# Substitutions in a minibinder against an Acidobacteriota Nudix hydrolase domain

The target is a Nudix hydrolase domain-containing protein from an Acidobacteriota bacterium.

Target sequence: MLIDTVNKVDQVTGTIEKAAALDAGVNFRVVHVFVFNDKGELLIQQIPQGKRHAGMWGSSVAGYVYSGESYEQAALRRLRQELGIDTPQRTIHTPMPLILKTTMKEGEADKFIALFTTKTSLSPVPNSAEVAAINWINVDDVEGLAQAGMRQFTPTFLHLIEAIKKQETTP

Starting binder: MFKFFKILRVMYKKDIENEASDEYIEAIARHGLKSPEAKKAFKKLKKKVKHDKKFLKELEEILKE

The two are predicted to dock like this:
């Protein structure tokens, strides 16, 4: 499966096979979605065995943006594939707003990340091939759970939480 | 603790889907909660939802924290 390579300002420069991206040291795009329930709790997922960061918890869904996809299209695809969540797409207003664009080092590469949020009133249906477990948490508990050693969170998830905290204090 | 997540929760609880709420969320995400852009977008949101006083009270209480 092909993904886009990008320059330092998130403009497409080429394509690469998804499996080769980290070793090639090229910049690429990923998407994350935070899914909330009616109580305002965040859905977290556990990474299955056999994957990078196996056993760690992270965003409700995450994945590479494929060549030919927008960030939003990739987010909608991952919601369906990982959790069975189908969120309508709109041109002006969406139930899935983009709340953060940020970058993170991934070895030699700059990983460009778009973070969306959405709400569901339904029970997610996790795809057992991609998701080891799910849980609903209060997002305020993330730092305490990590510090107590009660739950290990992926570096990307912690980066996103910190970036949102930073947005609250930036004039 | 996280004002931005509290704001999102109130918006999702009210099931608000309008241009002004999207603009406010985007302004916070791009420029920060205390930015001139976020403040301008909030004023626009207040005008759009002026008759939902409970919703406005919840948002204003979060911002005062």
């Amino acid at each position: 499966m092909l993904i886009d390579t990008v320059n330092k300002v998130d403009q497409v420069t080429g394509t690469i096979e998804k499996a080769a991206a980290l070793d090639a040291g090229v910049n690429f795009r990923v998407v994350h979605v935070f899914v909330f329930n009616d109580k305002g709790e965040l859905l977290i997922q556990q990474i299955p065995q056999g994957k990078r960061h196996a056993g760690m918890w992270g965003s409700s869904v995450a994945g590479y943006v494929y060549s030919g996809e927008s960030y939003e299209q990739a987010a909608l695809r991952r919601l369906r594939q990982e959790l069975g969540i189908d969120t309508p797409q709109r041109t002006i207003h969406t139930p899935m707003p983009l709340i953060l664009k940020t970058t993170m080092k991934e070895g030699e590469a700059d990983k460009f990340i778009a973070l969306f949020t959405t709400k569901t009133s339904l029970s997610p249906v996790p795809n057992s091939a991609e998701v080891a477990a799910i849980n609903w948490i209060n997002v305020d508990d993330v730092e305490g759970l990590a510090q107590a050693g009660m739950r290990q969170f992926t570096p990307t998830f912690l980066h996103l939480i910190e970036a949102i905290k930073k947005q609250e204090t930036t004039p | 603790m996280f004002k931005f997540f509290k704001i999102l929760r109130v918006m999702y609880k009210k099931d608000i889907e309008n241009e002004a709420s999207d603009e406010y969320i985007e302004a916070i995400a791009r420029h920060g909660l205390k930015s001139p852009e976020a403040k301008k977008a909030f004023k626009k949101l207040k005008k759009k939802v002026k008759h939902d006083k409970k919703f406005l009270k919840e948002l204003e209480e979060i911002l005062k924290e």

All structures and binding outcomes here are computed predictions, with no measurements behind them.

## The N-terminal end

Step 1. Consider methionine in place of the binder's Phe4. Predicted affinity is about level with the starting design. The ring's packing on the target's Ile99 and Ile164 gives way to a backbone hydrogen bond with its Glu168, perhaps an even trade. Phe4 stays.

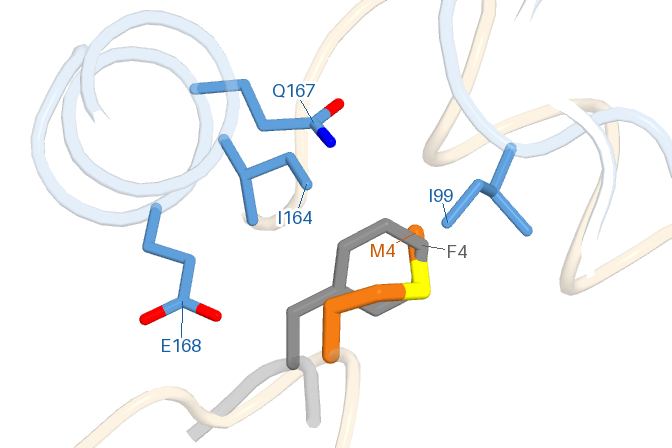
Methionine (orange, new) in place of Phe4 (gray, old), with the target's Ile99, Ile164, Gln167 and Glu168 in blue. Throughout, dashed lines are the polar contacts of just the one model drawn; the text goes by what most predictions agree on, which may be fewer bonds.

Step 2. Given asparagine in place of Met1, the binder is predicted to bind much as before. Methionine only grazes the target's Asp140, and asparagine only grazes its Glu168, so little seems to be at stake. Met1 stays.

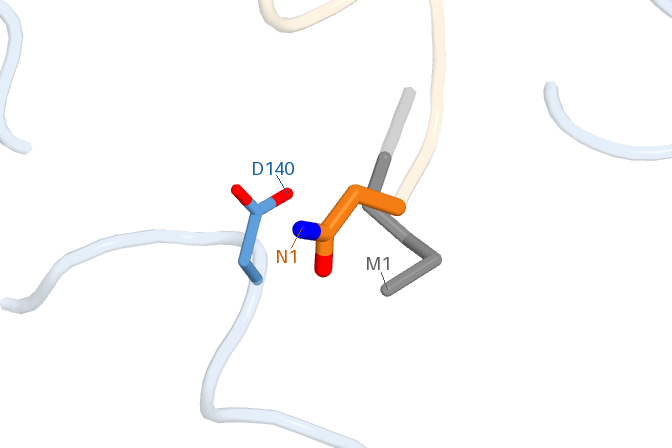
Asparagine in place of Met1, with the target's Asp140.

## Helix 2

Step 3. Glutamine in place of Glu19 seems to do little to predicted binding. The glutamate rests on the target's His93, while glutamine finds no lasting partner, which suggests the contact is dispensable. The starting design remains the best so far.

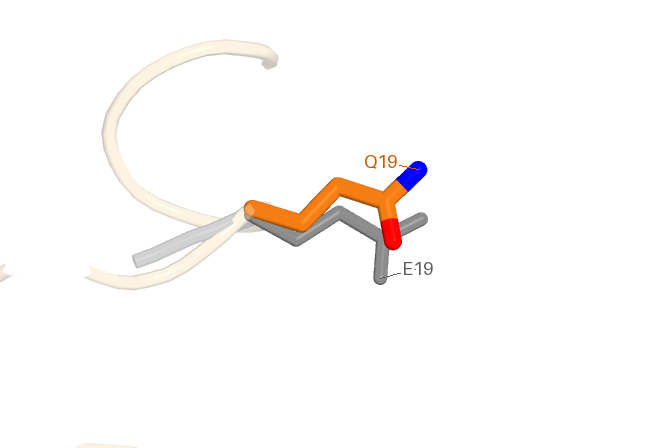
Glutamine in place of Glu19, with the old binder overlaid on the new pose and no target residue near enough to draw.

Step 4. Consider glycine in place of Ala29. Predicted affinity rises sharply. The alanine's packing on the target's Ile99 disappears, but the backbone hydrogen bond to its Gln167 survives. The binder's Glu26 and Arg30 now both reach the target's Leu98, and Arg30 also bonds to Gln167 through its backbone. Removing a methyl group probably lets the helix settle closer. This becomes the best design so far.

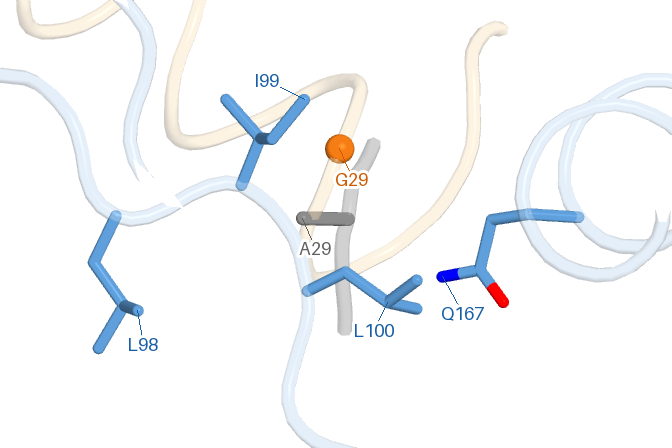
Glycine in place of Ala29, with the target's Leu98, Ile99, Leu100 and Gln167.

Step 5. With tryptophan in place of Phe4 and asparagine in place of Arg30, the binder is predicted to bind worse. Tryptophan keeps the ring's contacts and adds the target's Thr117. Asparagine bonds to the target's Leu98 backbone, but gives up arginine's packing there and its backbone bonds to Ile99 and Gln167. Either substitution could be responsible, and neither is kept.

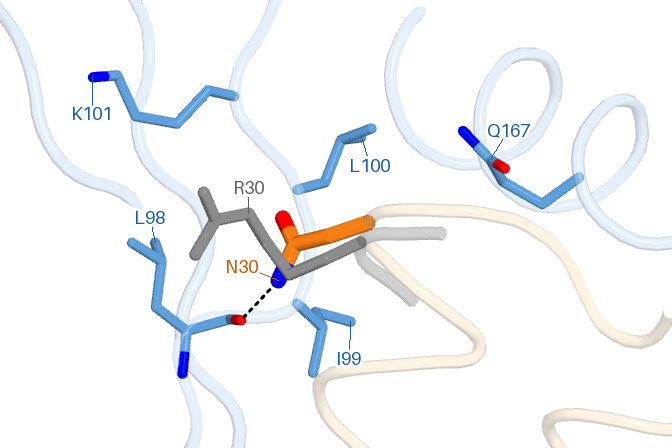
Asparagine in place of Arg30, with the target's Leu98 to Lys101 and Gln167.

## Helix 1 and the neighboring face of helix 2

Step 6. Phenylalanine in place of Arg9 seems to hurt predicted binding badly. In the best design so far, arginine forms a salt bridge with the target's Asp140 and a hydrogen bond with its Asn138. An uncharged ring can supply neither, and merely lies against the target's Lys39 and Gly40. Helix 2 also loses packing on the target's Leu98. Arg9 stays.

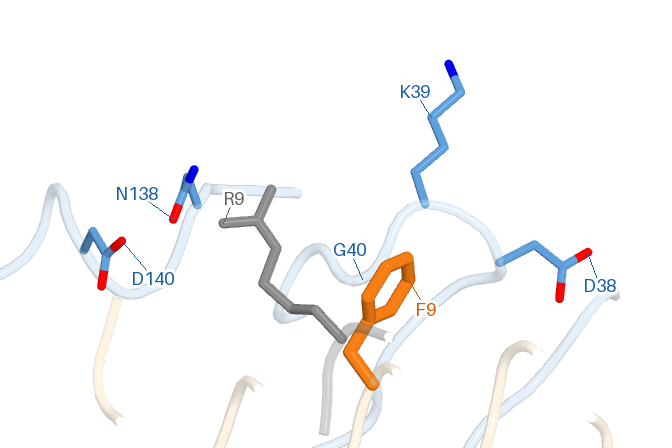
Phenylalanine in place of Arg9, with the target's Asp38, Lys39, Gly40, Asn138 and Asp140.

Step 7. Consider tyrosine in place of Phe4. Predicted affinity falls. The ring still meets the target's Ile99 and Ile164, and the backbone gains a bond to Glu168, but the binder's Arg30 loses hold of the target's Leu98 and Gln167. Since methionine was tolerated, this greasy spot may dislike added bulk or polarity. Phe4 is retained.

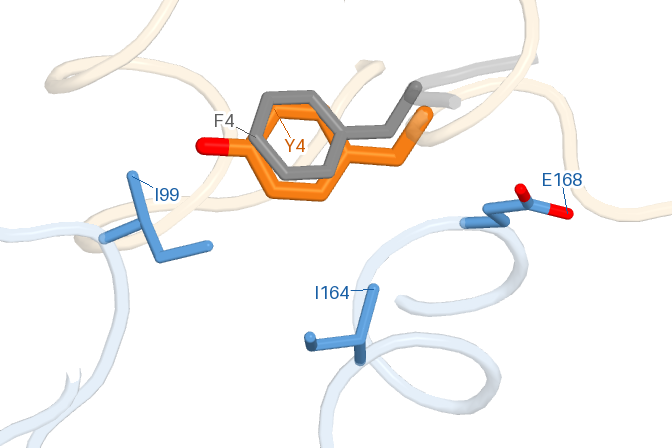
Tyrosine in place of Phe4, with the target's Ile99, Ile164 and Glu168.

Step 8. Given methionine in place of Gly29, the binder is expected to bind far worse. The model no longer places it reliably, so there are no new contacts to read. With glycine ahead of alanine too, the likely explanation is that the helix passes too close to the target to fit a side chain comfortably. Gly29 stays.

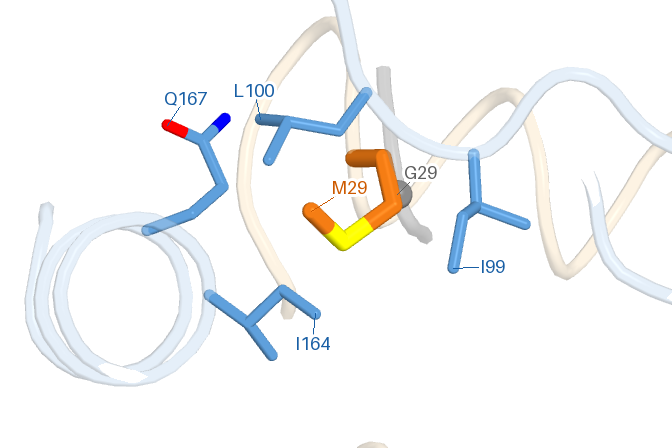
Methionine in place of Gly29, with the target's Ile99, Leu100, Ile164 and Gln167.

Step 9. Glutamate in place of Lys3, together with glutamine in place of Arg9, seems to weaken predicted binding. Glu3 keeps the backbone bond to the target's Glu168 but puts a like charge beside it. Gln9 hydrogen-bonds to the target's Asn138 and Gly40 backbone, yet cannot form the Asp140 salt bridge. Both plausibly cost something, and the pair is dropped.

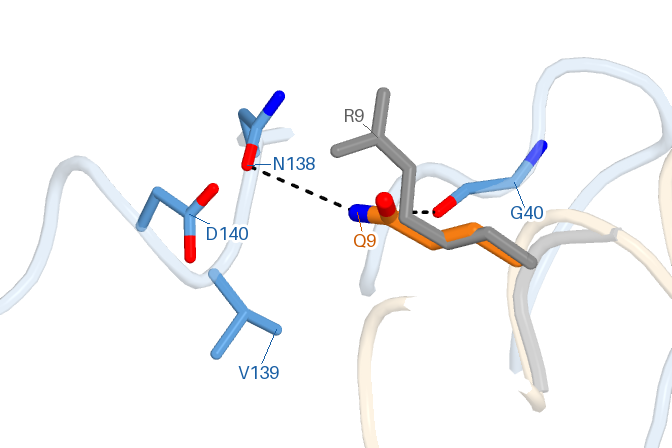
Glutamine in place of Arg9, with the target's Gly40, Asn138, Val139 and Asp140.

Step 10. Consider serine in place of Tyr12 and threonine in place of His31. Predicted affinity is lowered. Tyrosine spans the target's Phe36, Thr118 and Lys119 and hydrogen-bonds to Thr117. The much smaller serine keeps Phe36 and bonds to the Asn37 backbone, but leaves the rest. Position 31 only brushes the target either way, so the lost ring is the likelier cause, though it is not tested alone. Neither is kept.

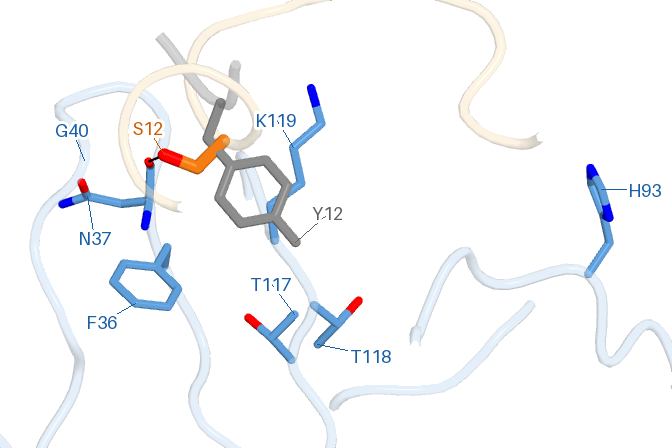
Serine in place of Tyr12, with target residues including Phe36, Asn37, Thr117, Thr118 and Lys119.

Step 11. With glutamine in place of Arg9 and lysine in place of Glu17, the binder is predicted to bind less well. This time Gln9 only touches the target's Gly40, losing both Asn138 and Asp140. In the binder's connecting loop, Glu17 had glancing contact with the target's Lys119, whereas lysine, now of the same charge, has no stable partner. The effects cannot be separated, and both are discarded.

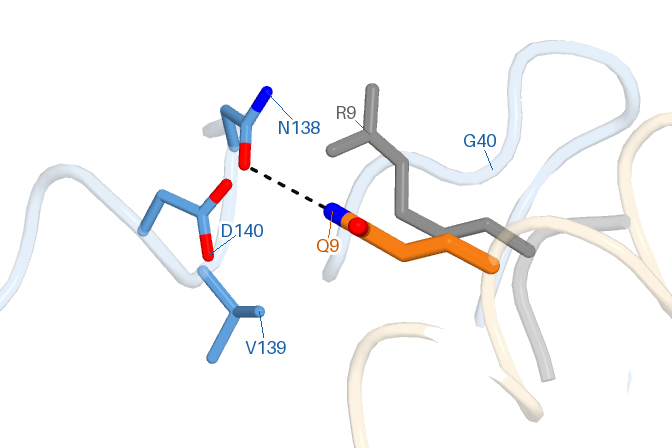
Glutamine in place of Arg9, beside the target's Gly40 and Asn138 to Asp140.

Step 12. Tyrosine in place of Arg9 seems to hurt predicted binding. Like phenylalanine, it lies on the target's Lys39 and Gly40, and its hydroxyl does not restore the links to Asn138 or Asp140. Every replacement tried here removes the positive charge, which suggests that the salt bridge matters. Arg9 stays.

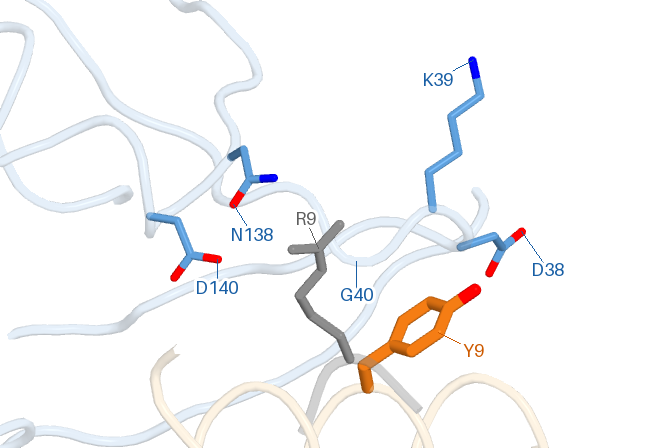
Tyrosine in place of Arg9, with the target's Asp38 to Gly40, Asn138 and Asp140.

Step 13. Consider tryptophan in place of Phe4 and aspartate in place of Glu26. Predicted affinity drops. The binder shifts on the target: Trp4 adds contact with Glu168, while the shorter Asp26 trades packing on Leu98 for packing on Pro97 and a bond to the Leu98 backbone. The binder's Arg30 loses its bond to the target's Gln167. Tryptophan may be too bulky, but it never appears alone. Neither is kept.

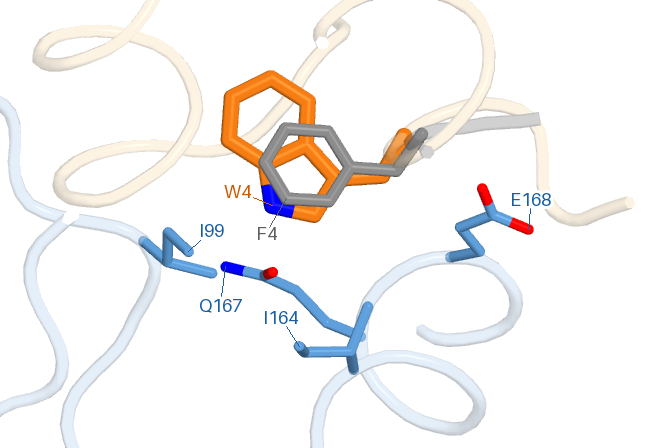
Tryptophan in place of Phe4, with the target's Ile99, Ile164, Gln167 and Glu168.

Step 14. Given asparagine in place of Phe2 and glutamine in place of Lys13, the binder is expected to bind better. Phe2 lay on the target's Ile161 and Lys165, while Asn2 hydrogen-bonds to its Glu168. Gln13 keeps the packing on the target's Lys39, adds a bond to that residue's backbone, and removes a positive charge beside it. Neutral amides seem to suit these polar edges, though the credit cannot be divided. Both join the best design so far.

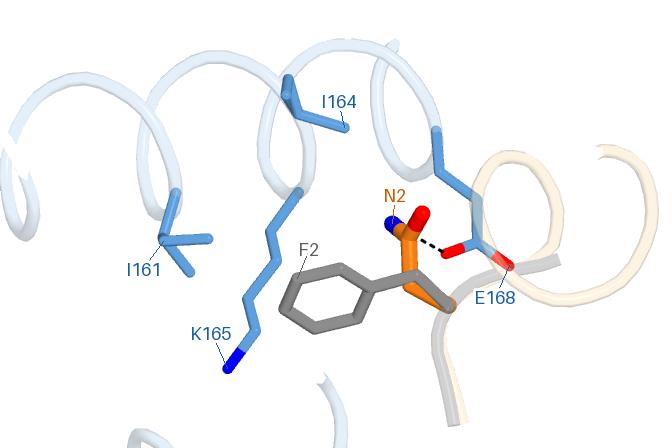
Asparagine in place of Phe2, with the target's Ile161, Ile164, Lys165 and Glu168.

Step 15. Tyrosine in place of Lys3, with leucine in place of Phe5, seems to harm predicted binding. Tyr3 meets the target's Glu168 much as lysine did, though without the charge. Leu5 still touches the target's Val139 and Ile164 but no longer reaches Phe34, Phe36 or Ile161. An underfilled hydrophobic pocket is a plausible cause, and the new hydrogen bonds from the binder's Asn2 and Gln13 also vanish. Both substitutions are dropped.

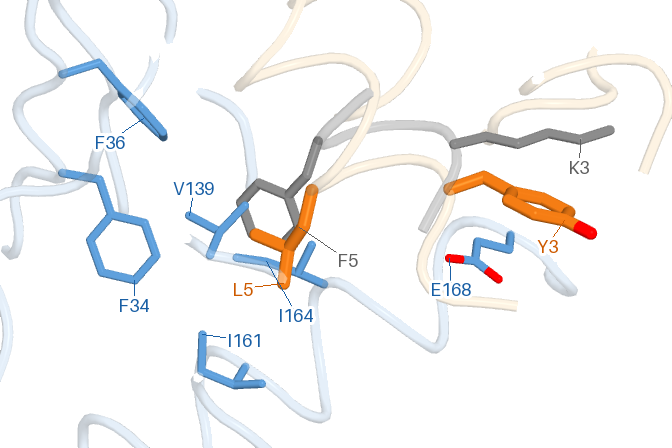
Leucine in place of Phe5 and tyrosine in place of Lys3, with the target's Phe34, Phe36, Val139, Ile161, Ile164 and Glu168.

## Helix 2 and the loop before it

Step 16. Consider tyrosine in place of Arg30. Predicted affinity is raised. Tyrosine preserves the packing on the target's Leu98 and Ile99 and the backbone-to-backbone bond with Ile99, while exchanging Leu100 for Lys101. A broad, neutral ring probably suits this hydrophobic stretch, and the lysine beside it, better than a positive charge does. Tyr30 is carried forward.

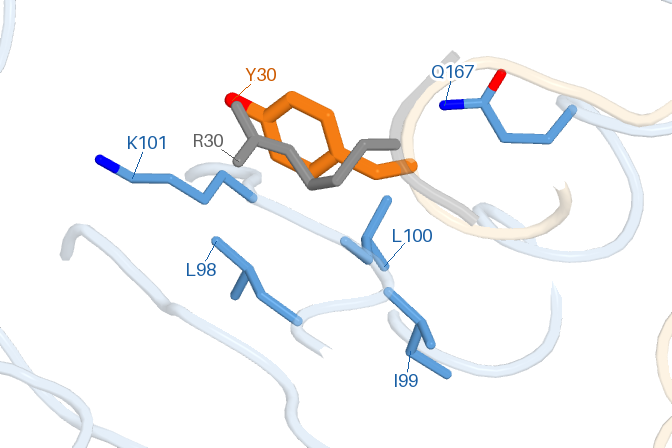
Tyrosine in place of Arg30, with the target's Leu98 to Lys101 and Gln167.

Step 17. With threonine in place of Glu17, the binder is predicted to bind worse. The glutamate has no persistent partner in the best design so far, and threonine only skims the target's Lys119, so local contacts do not explain the result. Farther off, helix 2 gains contact with the target's His93 while the binder's Glu26 loses its packing on Leu98. Glu17 stays.

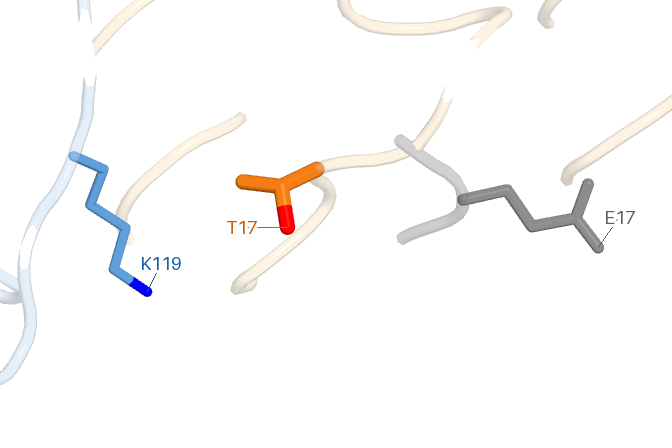
Threonine in place of Glu17, with the target's Lys119 and the old binder overlaid on the new pose.

Step 18. Asparagine in place of Asp22, with tyrosine in place of His31, seems to damage predicted binding severely. Asn22 still rests on the target's Pro97, and position 31 remains marginal. Yet the binder's Glu26 comes off the target's Leu98, and Tyr30 loses its packing and backbone bond with Ile99, suggesting that helix 2 sits less well. Neither is kept.

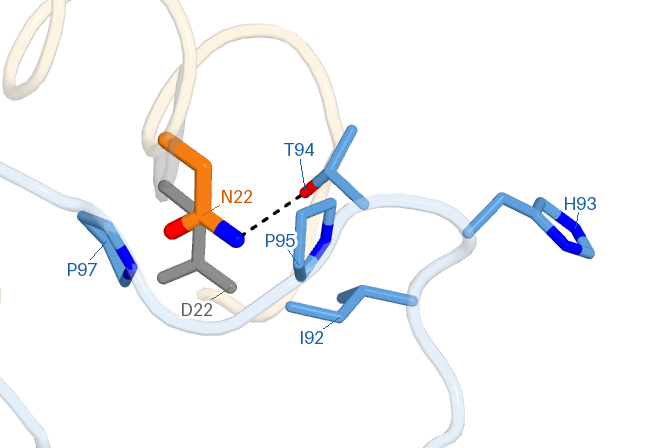
Asparagine in place of Asp22, with the target's Ile92 to Pro95 and Pro97.

Step 19. Consider asparagine in place of Asp22 alone. Predicted affinity falls steeply, so this substitution suffices for a large loss. The side chain moves from the target's Pro97 to Pro95, the binder's Glu26 loses its packing and hydrogen bond at Leu98, and Phe5 leaves the target's Phe36. Aspartate may help position helix 2, but the contacts do not show why its charge matters. Asp22 stays.

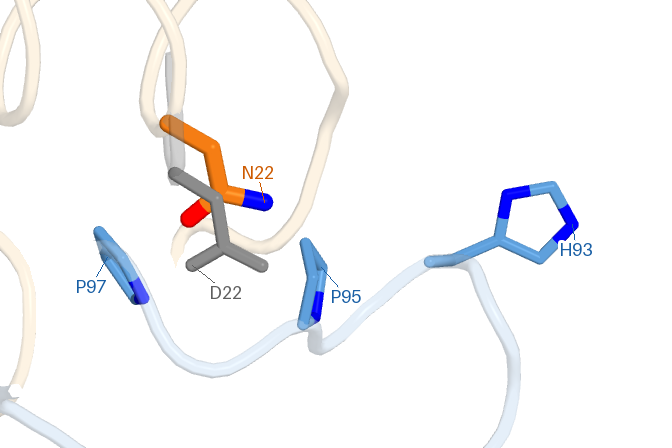
Asparagine in place of Asp22, with the target's His93, Pro95 and Pro97.

## What the target wants from a binder

The best design overall comes from step 16 and carries Asn2, Gln13, Gly29 and Tyr30. It is predicted to bind far better than the start, with a confidently modelled interface.

Final binder: MNKFFKILRVMYQKDIENEASDEYIEAIGYHGLKSPEAKKAFKKLKKKVKHDKKFLKELEEILKE

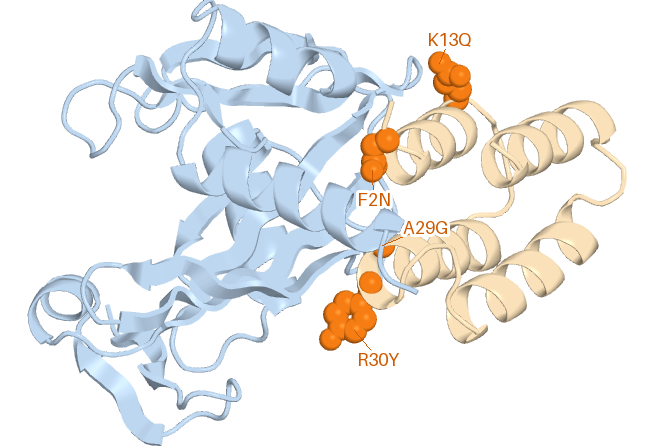
The final complex, with the target pale blue, the binder pale orange and side chains that differ from the start as orange spheres.

On helix 1, the predictions favor a hydrophobic center: the binder's Phe5 among the target's Phe34, Phe36, Val139, Ile161 and Ile164, and Phe4 (or, in the starting design, methionine) against Ile99 and Ile164. The binder's Tyr12 extends this across the target's Phe36 and Thr117 to Lys119. Around that center they favor matched polar groups: Arg9 for the target's Asn138 and Asp140, and, tested only as a pair, Asn2 for its Glu168 and Gln13 for its Lys39.

On helix 2, they favor a close fit along the target's Pro97 to Lys101, with glycine at binder position 29, tyrosine at 30, and Asp22 and Glu26 retained. Positions 1 and 19 look tolerant.

The predictions argue against bulk at binder position 29, uncharged residues at 9, tyrosine at 4, threonine at 17 and asparagine at 22. Less certainly, because they come from paired substitutions, they also disfavor smaller side chains at 5 and 12, tryptophan at 4, and a negative charge at 3 beside the target's Glu168.